Q: One leucine on a helix of the target, a DksA C4-type domain-containing protein from Myxococcota, touches both chains of this antibody Fv. How do mutations in the antibody affect the pairing?

The target sequence is: MRFDSETVLQLRRGIMKRGQVLSTLLSEVLAGKTPAAVAQLPGTPGMRPEEKLRMALDQVEARRKLIDADDDKFGRCDICGEDLGLPALGELPWADRCAAHAAQ

The starting antibody is: VH: QVQLQQWGAGLLKPSETLSLTCAVYGGSISDYYWSWIRQPPGKGLEWIGEINSSGRTNYNPSLKSRVTMSVDTSKNQFSLKVSSVTAADTAVYFCARSVGPDLGPAVWGKGTTVTVSS VL: QSVLTQPPSASGTPGQRVSISCSGSSSNIGRNDVWWYQQLPGTAPKLLIFLDKLRPSGVPDRFSGSKSGTSASLAISGLRSEDEADYYCAAKDSSLNIWVFGTGTKVTVL

The predicted pose of the binder on its target:
Amino acid sequence: MRFDSETVLQLRRGIMKRGQVLSTLLSEVLAGKTPAAVAQLPGTPGMRPEEKLRMALDQVEARRKLIDADDDKFGRCDICGEDLGLPALGELPWADRCAAHAAQ
Amino acid sequence: QVQLQQWGAGLLKPSETLSLTCAVYGGSISDYYWSWIRQPPGKGLEWIGEINSSGRTNYNPSLKSRVTMSVDTSKNQFSLKVSSVTAADTAVYFCARSVGPDLGPAVWGKGTTVTVSS
Amino acid sequence: QSVLTQPPSASGTPGQRVSISCSGSSSNIGRNDVWWYQQLPGTAPKLLIFLDKLRPSGVPDRFSGSKSGTSASLAISGLRSEDEADYYCAAKDSSLNIWVFGTGTKVTVL
């Protein structure tokens, strides 16, 4: 599915903003702070703050690479290829899972 | 925020043991990696090694036979010893904090100048 | 290799862009993220870039990092007199399981 140029700019802005937020959080953890927002990140039980942040940054970077390359995989579930849809991508531009595969 | 303060004897004779201490303020020594990095006069940085709060160490192989690191959790401090020093050990020694084993030093002490006389 | 290779110096006038290369191997830069440190004269190194291209809070966006293969680069755009410092790259070496630093680059603002 191809997005028009304005939509690509909006989604890319959301991806970049997320990366900035995550990098700021990780820089705070590196400096010895414990930001509360890290607890809200996805992860498995026992996962350390820096591990959660690294995983989230990797997701953002992977989606940024796809959108910058105009790759057809952008906006699709990594597991099954299902189109995530513009409403879902509007909320989470870095999304890489459909509802059926959210735990994978 | 975490801050590091370091101290130790700055002038040594050959064959003596270098001993440096780094105190951690604004944070706990637990659950982090603590490292020492040195810089000879006019030269670059050399990573000496690291220790975690459980006492597990990882040393640069070039120095491993002479290096001992320790952690004192009750004092919130960690230490470096380098035995059998020579003029080649003259350097500024920095302590530093890393959050994990694959994350680099991010908080640094101000450095301690160590001179080994000829 | 227990050291990463950098040019010994780089220079520019205020407002210019300066780039510093950092050359390593498949066991360090090729497999692991690159970190950059700024060392002002007489001071401890300060973290400038982490994870190849990310900036800590307080580091201006005129500093940028990139990585390709076994090499990395630090760019300083809009060069200012306060950027006159030594710059070091660093990466973990997976073969030796240690951190290795670059040879360092002295940046001079003309």

A: Every structure and effect here comes from a computed prediction of the interface, not from measurement. Numbering is sequential along each chain. H: and L: mark the antibody's heavy and light chains, while target residues, such as that leucine, Leu30, have no prefix. Each candidate is built on and compared with the best design so far, the reference.

Q: In CDR-H1, H:Tyr32 has no stable contact with the target. Does mutating H:tyrosine 32 to glycine lose affinity?

A: No, predicted affinity rises greatly, and this candidate becomes the reference. The glycine makes no stable contact either, while H:Asp31 loses its backbone hydrogen bond to Arg48 and H:Leu103 comes off Leu30. The contacts don't explain the gain, though a smaller, more flexible residue may let the loop settle differently.

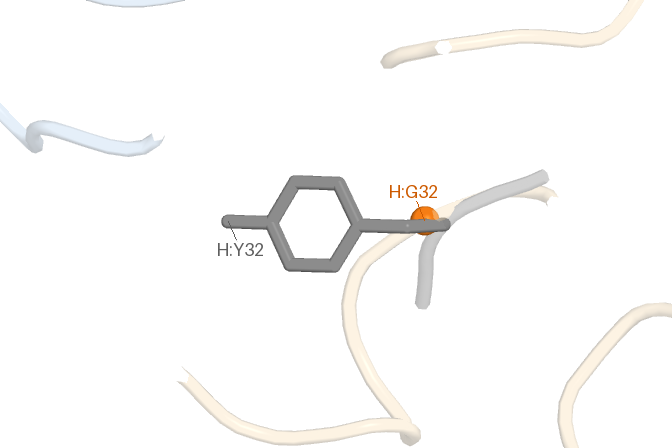
H:tyrosine 32 to glycine has no target residue near enough to draw; close-ups show the old side chain in gray, the new one in orange and target residues in blue. Throughout, dashed lines are the polar contacts of just the one model drawn; the discussion ignores those that don't recur across predictions.

Q: H:Ala106 in CDR-H3 rests against Leu30. What's the verdict on H:alanine 106 to isoleucine?

A: Unfavorable: predicted binding is much weaker. No reliable bound arrangement emerges. Isoleucine suits a leucine chemically, so the likely problem is too little room for a branched side chain.

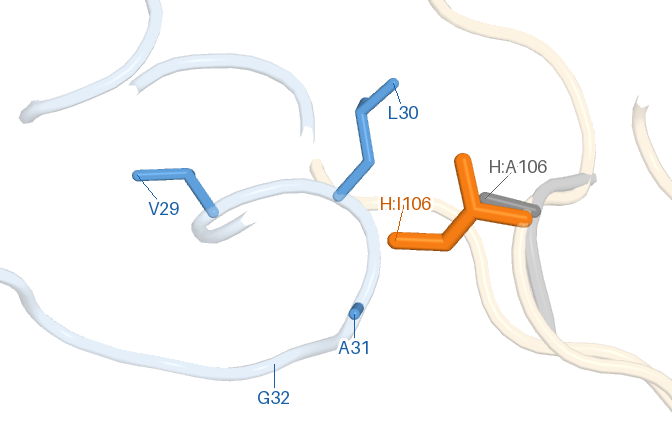
H:alanine 106 to isoleucine is overlaid on the reference pose beside Val29, Leu30, Ala31 and Gly32.

Q: H:Val107 in CDR-H3 contacts Ala31, and L:Asp33 in CDR-L1 forms a salt bridge with Arg54. Does H:valine 107 to tyrosine, together with L:aspartate 33 to arginine, improve binding?

A: No, modelled binding is far worse, and the antibody can't be placed with confidence. Arginine would face Arg54 with a like charge, and tyrosine may crowd Ala31. Either or both could be responsible.

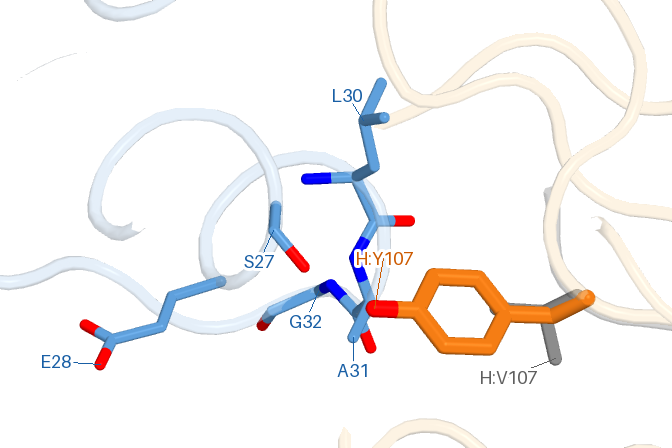
H:valine 107 to tyrosine is overlaid on the reference pose near target residues Ser27 through Gly32.

Q: H:Arg97 in CDR-H3 hydrogen-bonds to the backbone of Leu30. Does H:arginine 97 to lysine give a stronger binder than the reference?

A: No, it is predicted to be far weaker, with no dependable pose. Lysine keeps the positive charge, so what probably matters is arginine's reach and the hydrogen-bonding geometry of its flat guanidinium group.

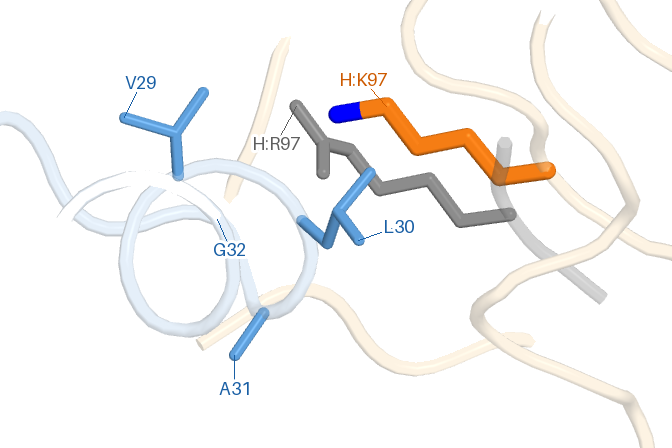
H:arginine 97 to lysine appears with Val29, Leu30, Ala31 and Gly32.

Q: In CDR-L2, L:Leu51 only grazes Leu26, Arg54 and Leu57, while L:Leu54 lies against Ser23. Suppose I say that L:leucine 51 to isoleucine plus L:leucine 54 to tyrosine would impair recognition. True?

A: Not true; recognition is predicted to improve, and both mutations join H:Gly32 in the reference. L:Ile51 packs against Arg54, L:Tyr54 spans Ser23 and Leu57, and nearby L:Phe50 picks up contact with Ser23. Branching closer to the backbone and a broad ring plausibly fit these helices more snugly, but neither mutation can take the credit alone.

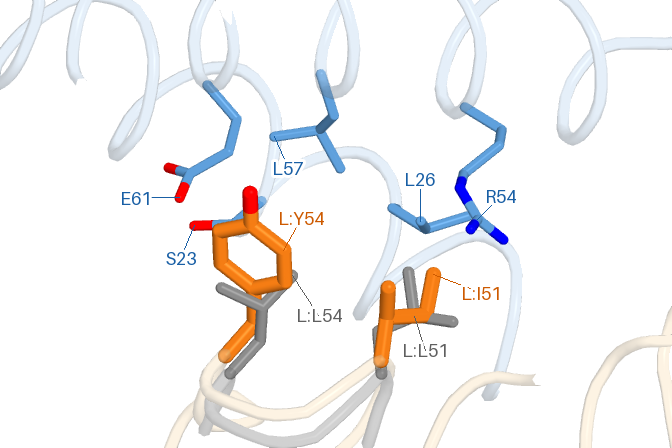
L:leucine 51 to isoleucine and L:leucine 54 to tyrosine appear with Ser23, Leu26, Arg54, Leu57 and Glu61.

Q: H:Gly26 in CDR-H1 just brushes the target's Gly32. Which way does H:glycine 26 to threonine shift affinity?

A: Neither way; computed affinity is about the same, so the reference stays. Threonine finds no lasting contact. H:Leu103 gains contact with Leu30 as H:Val99 loses Val29 and Leu30. This position seems peripheral enough to accept a small side chain.

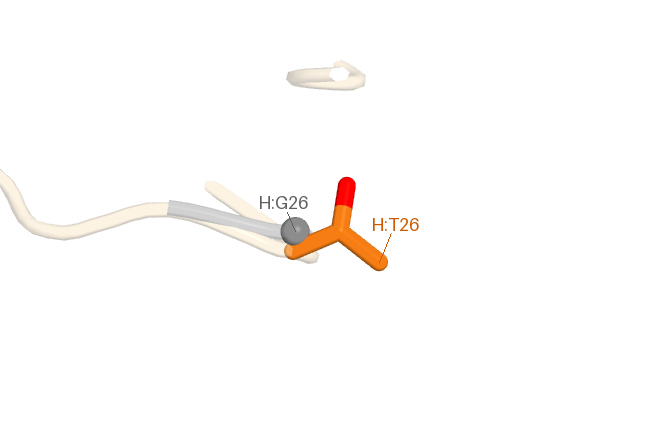
H:glycine 26 to threonine appears with no target residue close enough to draw.

Q: Back to the salt bridge between L:Asp33 and Arg54. Does L:aspartate 33 to glutamate cost affinity?

A: Yes, predicted affinity is lost. The salt bridge survives, but the backbone hydrogen bond from L:Ser57 to Ser27 disappears. Accommodating the longer acid may nudge the light chain out of position.

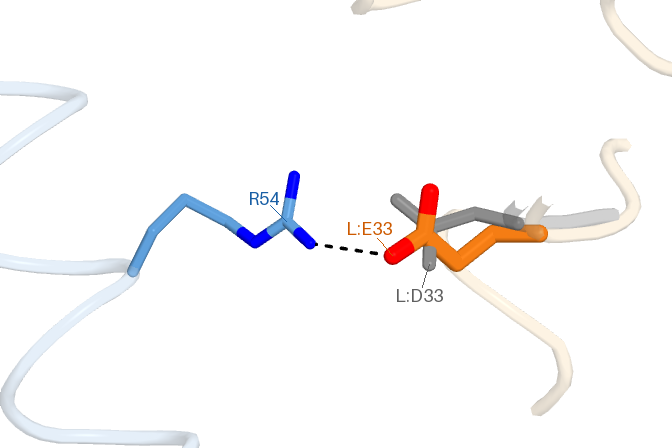
L:aspartate 33 to glutamate is shown beside Arg54.

Q: L:Lys53 in CDR-L2 forms a salt bridge with Glu61 but also sits near the positive Arg64. L:Trp99 in CDR-L3 has no consistent target contact. What's the verdict on L:lysine 53 to glutamine with L:tryptophan 99 to serine?

A: Unfavorable: much weaker binding is expected, and the pose is uncertain. Glutamine would ease the repulsion from Arg64 but give up the salt bridge. Removing the tryptophan could also disturb the antibody's own loop packing, and the two effects can't be separated.

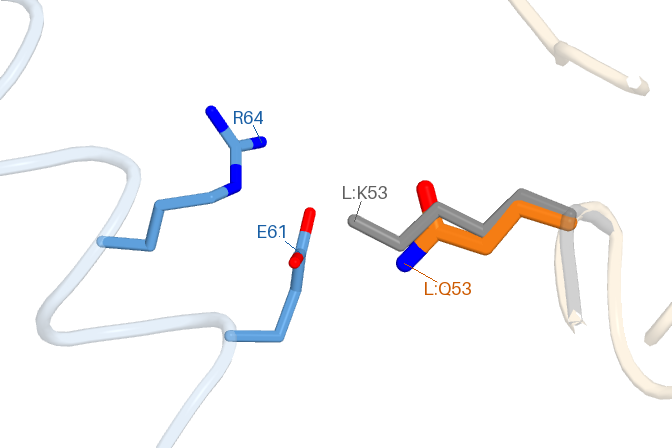
L:lysine 53 to glutamine is overlaid on the reference pose with Glu61 and Arg64.

Q: H:Asp31 in CDR-H1 hardly reaches Arg48, whereas the framework residue L:Phe50 lies across Ser23, Leu26, Ser27 and Leu30. Does H:aspartate 31 to asparagine with L:phenylalanine 50 to tryptophan improve binding?

A: No, it makes predicted binding far worse, leaving no trustworthy complex. An oversized ring against the helix is the likelier cause, given how marginal the aspartate's contact is, but the lost negative charge may contribute.

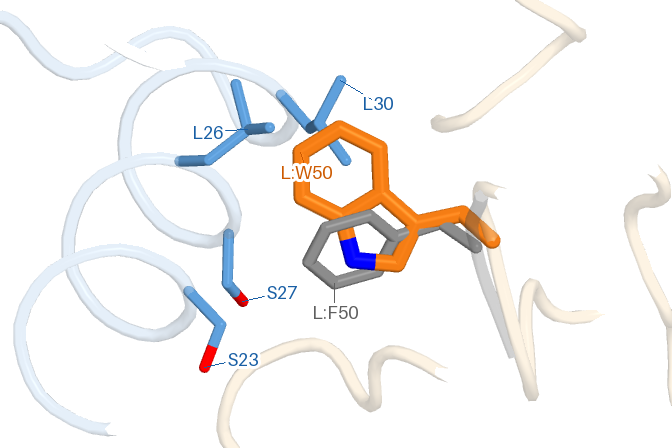
L:phenylalanine 50 to tryptophan is overlaid on the reference pose against Ser23, Leu26, Ser27 and Leu30.

Q: L:Ile51 leans on Arg54. Is the candidate with L:isoleucine 51 to aspartate a stronger binder than the reference?

A: No, it is far weaker in the prediction and has no settled pose. An acid near arginine looks attractive, but Arg54 already pairs with L:Asp33. This spot probably needs nonpolar packing, and partly burying a charge means paying to strip away its water.

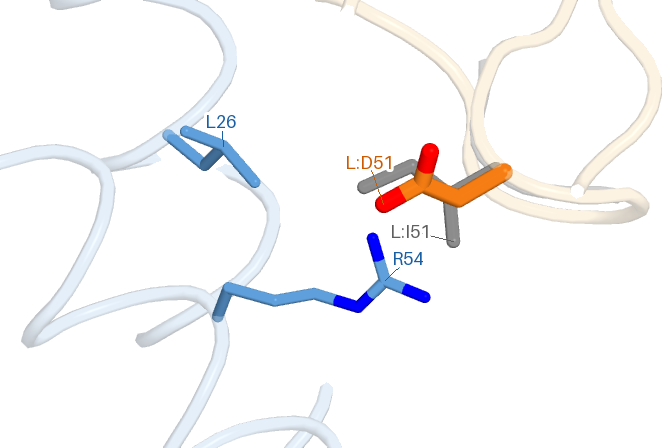
L:isoleucine 51 to aspartate is overlaid on the reference pose near Leu26 and Arg54.

Q: L:Phe50 covers the helix face from Ser23 to Leu30. Is it true that L:phenylalanine 50 to threonine would impair recognition?

A: True, modelled recognition is severely impaired. There is no reliable structure to inspect, but threonine is presumably too short and polar to replace the ring's broad surface.

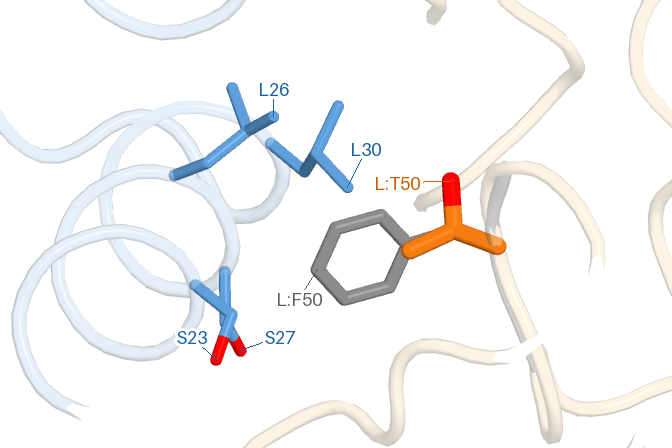
L:phenylalanine 50 to threonine is overlaid on the reference pose with Ser23, Leu26, Ser27 and Leu30.

Q: H:Ala106 touches Leu30, and L:Tyr54 touches Ser23 and Leu57. Where does affinity go with H:alanine 106 to serine plus L:tyrosine 54 to arginine?

A: Sharply downward, by the prediction. The antibody adopts a different pose, where H:Ser106 has no stable contact and L:Arg54 meets Leu9. Both mutations put more polar groups beside target leucines, which may make the original site less attractive, though their shares are unknown.

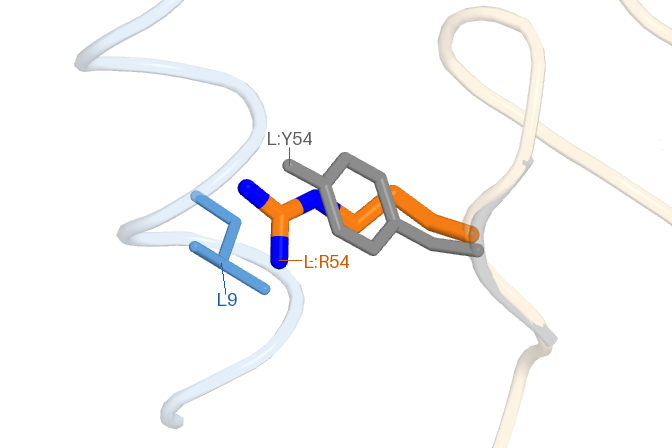
L:tyrosine 54 to arginine appears near Leu9, with the reference antibody overlaid on the new pose.

Q: Take L:Phe50 again, with its contacts to Ser23, Leu26, Ser27 and Leu30. Does L:phenylalanine 50 to aspartate lose affinity?

A: Yes, a great deal of predicted affinity is lost, and no convincing pose remains. Aspartate removes the ring and would set a charge against two leucines, both probably costly.

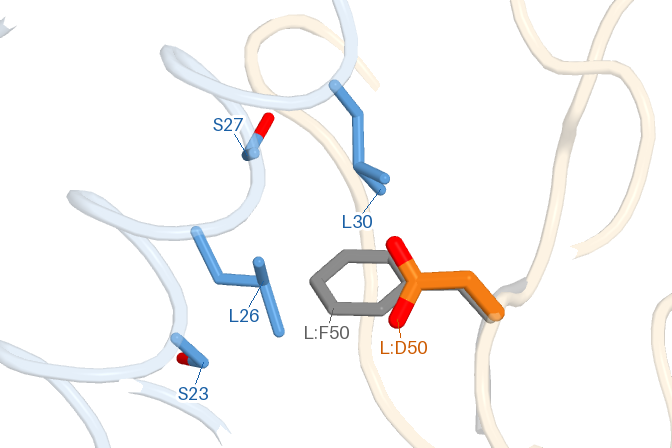
L:phenylalanine 50 to aspartate is overlaid on the reference pose beside Ser23, Leu26, Ser27 and Leu30.

Q: H:Asp31 skims Arg48, and L:Tyr54 bridges Ser23 and Leu57. What's the verdict on H:aspartate 31 to glutamate with L:tyrosine 54 to methionine?

A: Unfavorable: computed binding is weaker. Despite its length, the glutamate forms no steady contact, while methionine keeps both of tyrosine's partners. A flexible chain may pack less firmly than a ring, but the contacts don't establish which mutation is responsible.

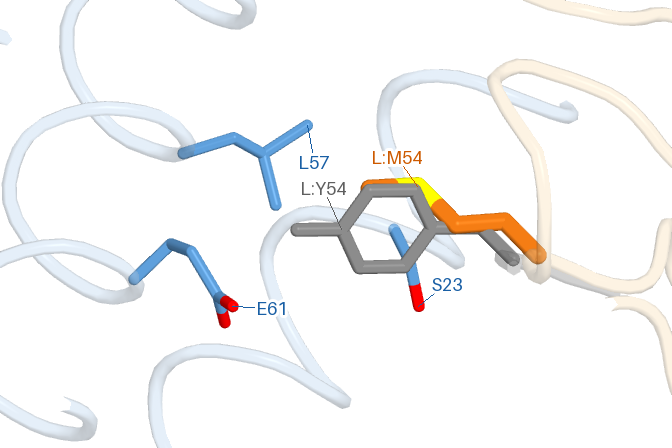
L:tyrosine 54 to methionine is shown with Ser23, Leu57 and Glu61.

Q: With L:Ile51 sitting against Arg54, does L:isoleucine 51 to phenylalanine improve binding?

A: No, binding is expected to worsen. The ring keeps Arg54 and also reaches Leu26, so added contact doesn't guarantee a better fit. The loss is milder than with aspartate, suggesting that nonpolar character helps here but shape matters too.

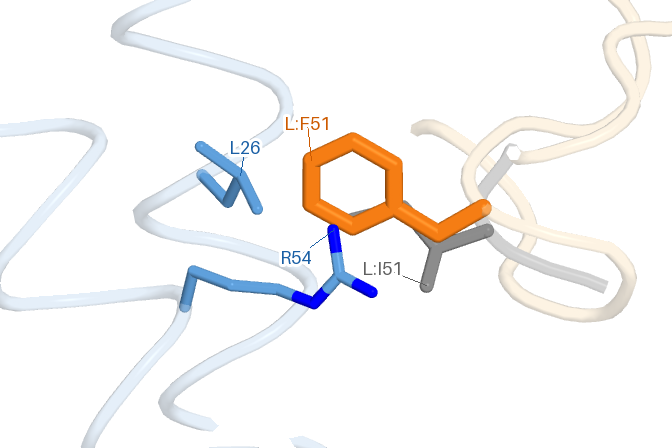
L:isoleucine 51 to phenylalanine is shown with Leu26 and Arg54.

Q: H:Val99 in CDR-H3 nestles among Val29, Leu30 and Glu50. Does H:valine 99 to arginine make a stronger binder than the reference?

A: No, the prediction is a far weaker one, with no well-defined placement. Arginine could in principle pair with Glu50, but it is probably too long and too polar for the space beside Val29 and Leu30.

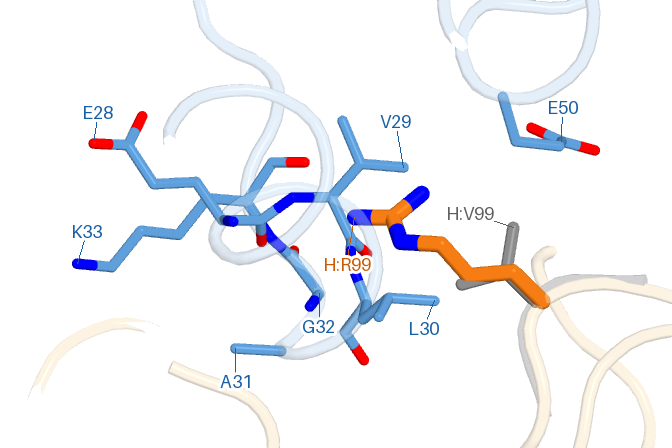
H:valine 99 to arginine is overlaid on the reference pose near Glu50 and target residues Glu28 through Lys33.

Q: L:Phe50 meets Ser23 and Ser27 as well as Leu26 and Leu30. Say I claim that L:phenylalanine 50 to leucine would impair recognition. True?

A: True, predicted recognition suffers greatly. Leucine holds on to Leu26 but loses the other partners. Being hydrophobic is apparently not enough; the position seems to need the size and flat shape of a phenyl ring.

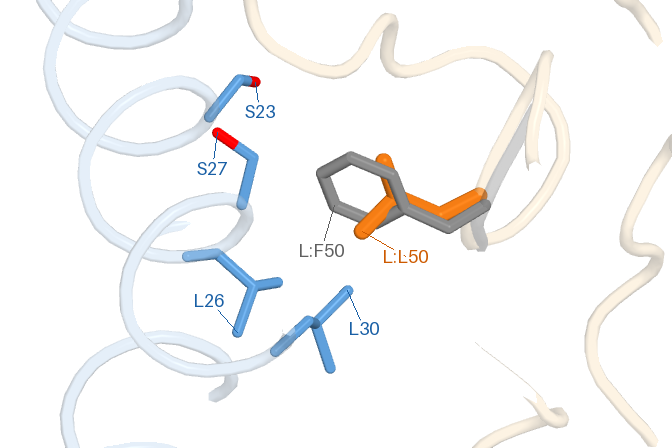
L:phenylalanine 50 to leucine appears with Ser23, Leu26, Ser27 and Leu30.

Q: L:Asp33 pairs with Arg54, and L:Tyr54 rests on Ser23 and Leu57. In which direction does L:aspartate 33 to glutamate with L:tyrosine 54 to glutamine move affinity?

A: Downward; predicted affinity drops steeply, and the pose becomes unreliable. The glutamate alone causes a smaller loss, so glutamine appears to add to the damage, perhaps because its polar amide covers Leu57 poorly.

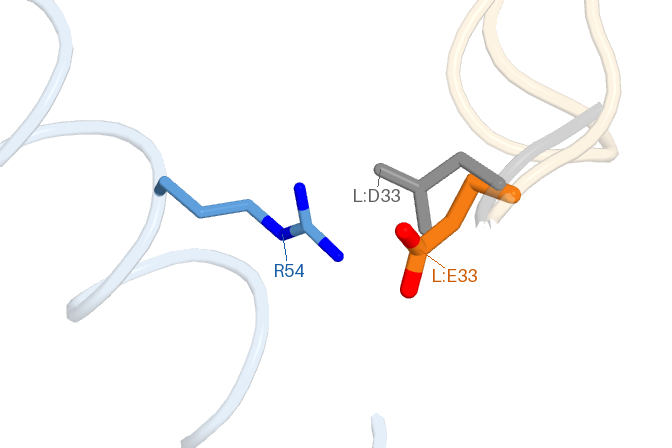
L:aspartate 33 to glutamate, from the double mutant, is overlaid on the reference pose beside Arg54.

Q: Which candidate ranks highest overall?

A: The one carrying H:tyrosine 32 to glycine, L:leucine 51 to isoleucine and L:leucine 54 to tyrosine. It is predicted to bind far better than the starting antibody, with a confidently modelled interface.

Its sequence is: VH: QVQLQQWGAGLLKPSETLSLTCAVYGGSISDGYWSWIRQPPGKGLEWIGEINSSGRTNYNPSLKSRVTMSVDTSKNQFSLKVSSVTAADTAVYFCARSVGPDLGPAVWGKGTTVTVSS VL: QSVLTQPPSASGTPGQRVSISCSGSSSNIGRNDVWWYQQLPGTAPKLLIFIDKYRPSGVPDRFSGSKSGTSASLAISGLRSEDEADYYCAAKDSSLNIWVFGTGTKVTVL

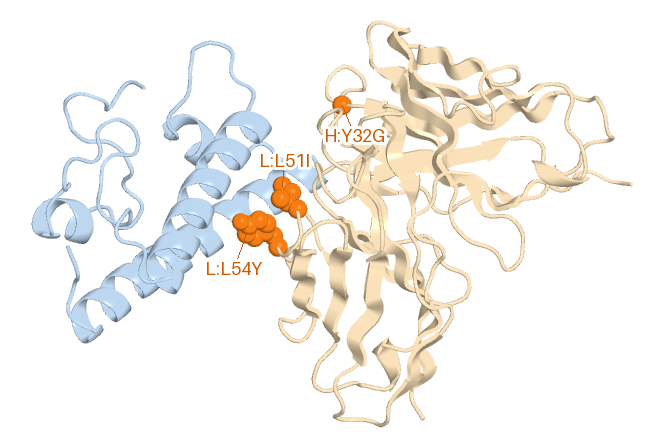
The whole final complex shows the target in pale blue, the antibody in pale orange and the side chains that differ from the start as orange spheres.

Q: So what does this target want from a binder?

A: The predictions favor a close, nonpolar fit around Leu30 and its helix. That means phenylalanine at L:50, and compact residues in CDR-H3, valine at H:99 and alanine at H:106. L:Trp35 also lines this patch, though no candidate varies it. For the hydrogen bond to Leu30's backbone, they prefer arginine at H:97 to lysine.

Along the helix carrying Arg54 and Glu61, they favor the short acid L:Asp33 opposite Arg54, with L:Ile51 and L:Tyr54 together packing against Arg54, Leu57 and neighboring Ser23. L:Lys53 complements Glu61, although its own contribution isn't isolated. Away from direct contact, glycine is strongly preferred to tyrosine at H:32, for reasons that remain unclear.

They argue against adding bulk around Leu30, putting charges at packing positions, or shrinking the ring at L:50. Even conservative swaps can lower predicted affinity here, so length and shape deserve as much attention as chemical class.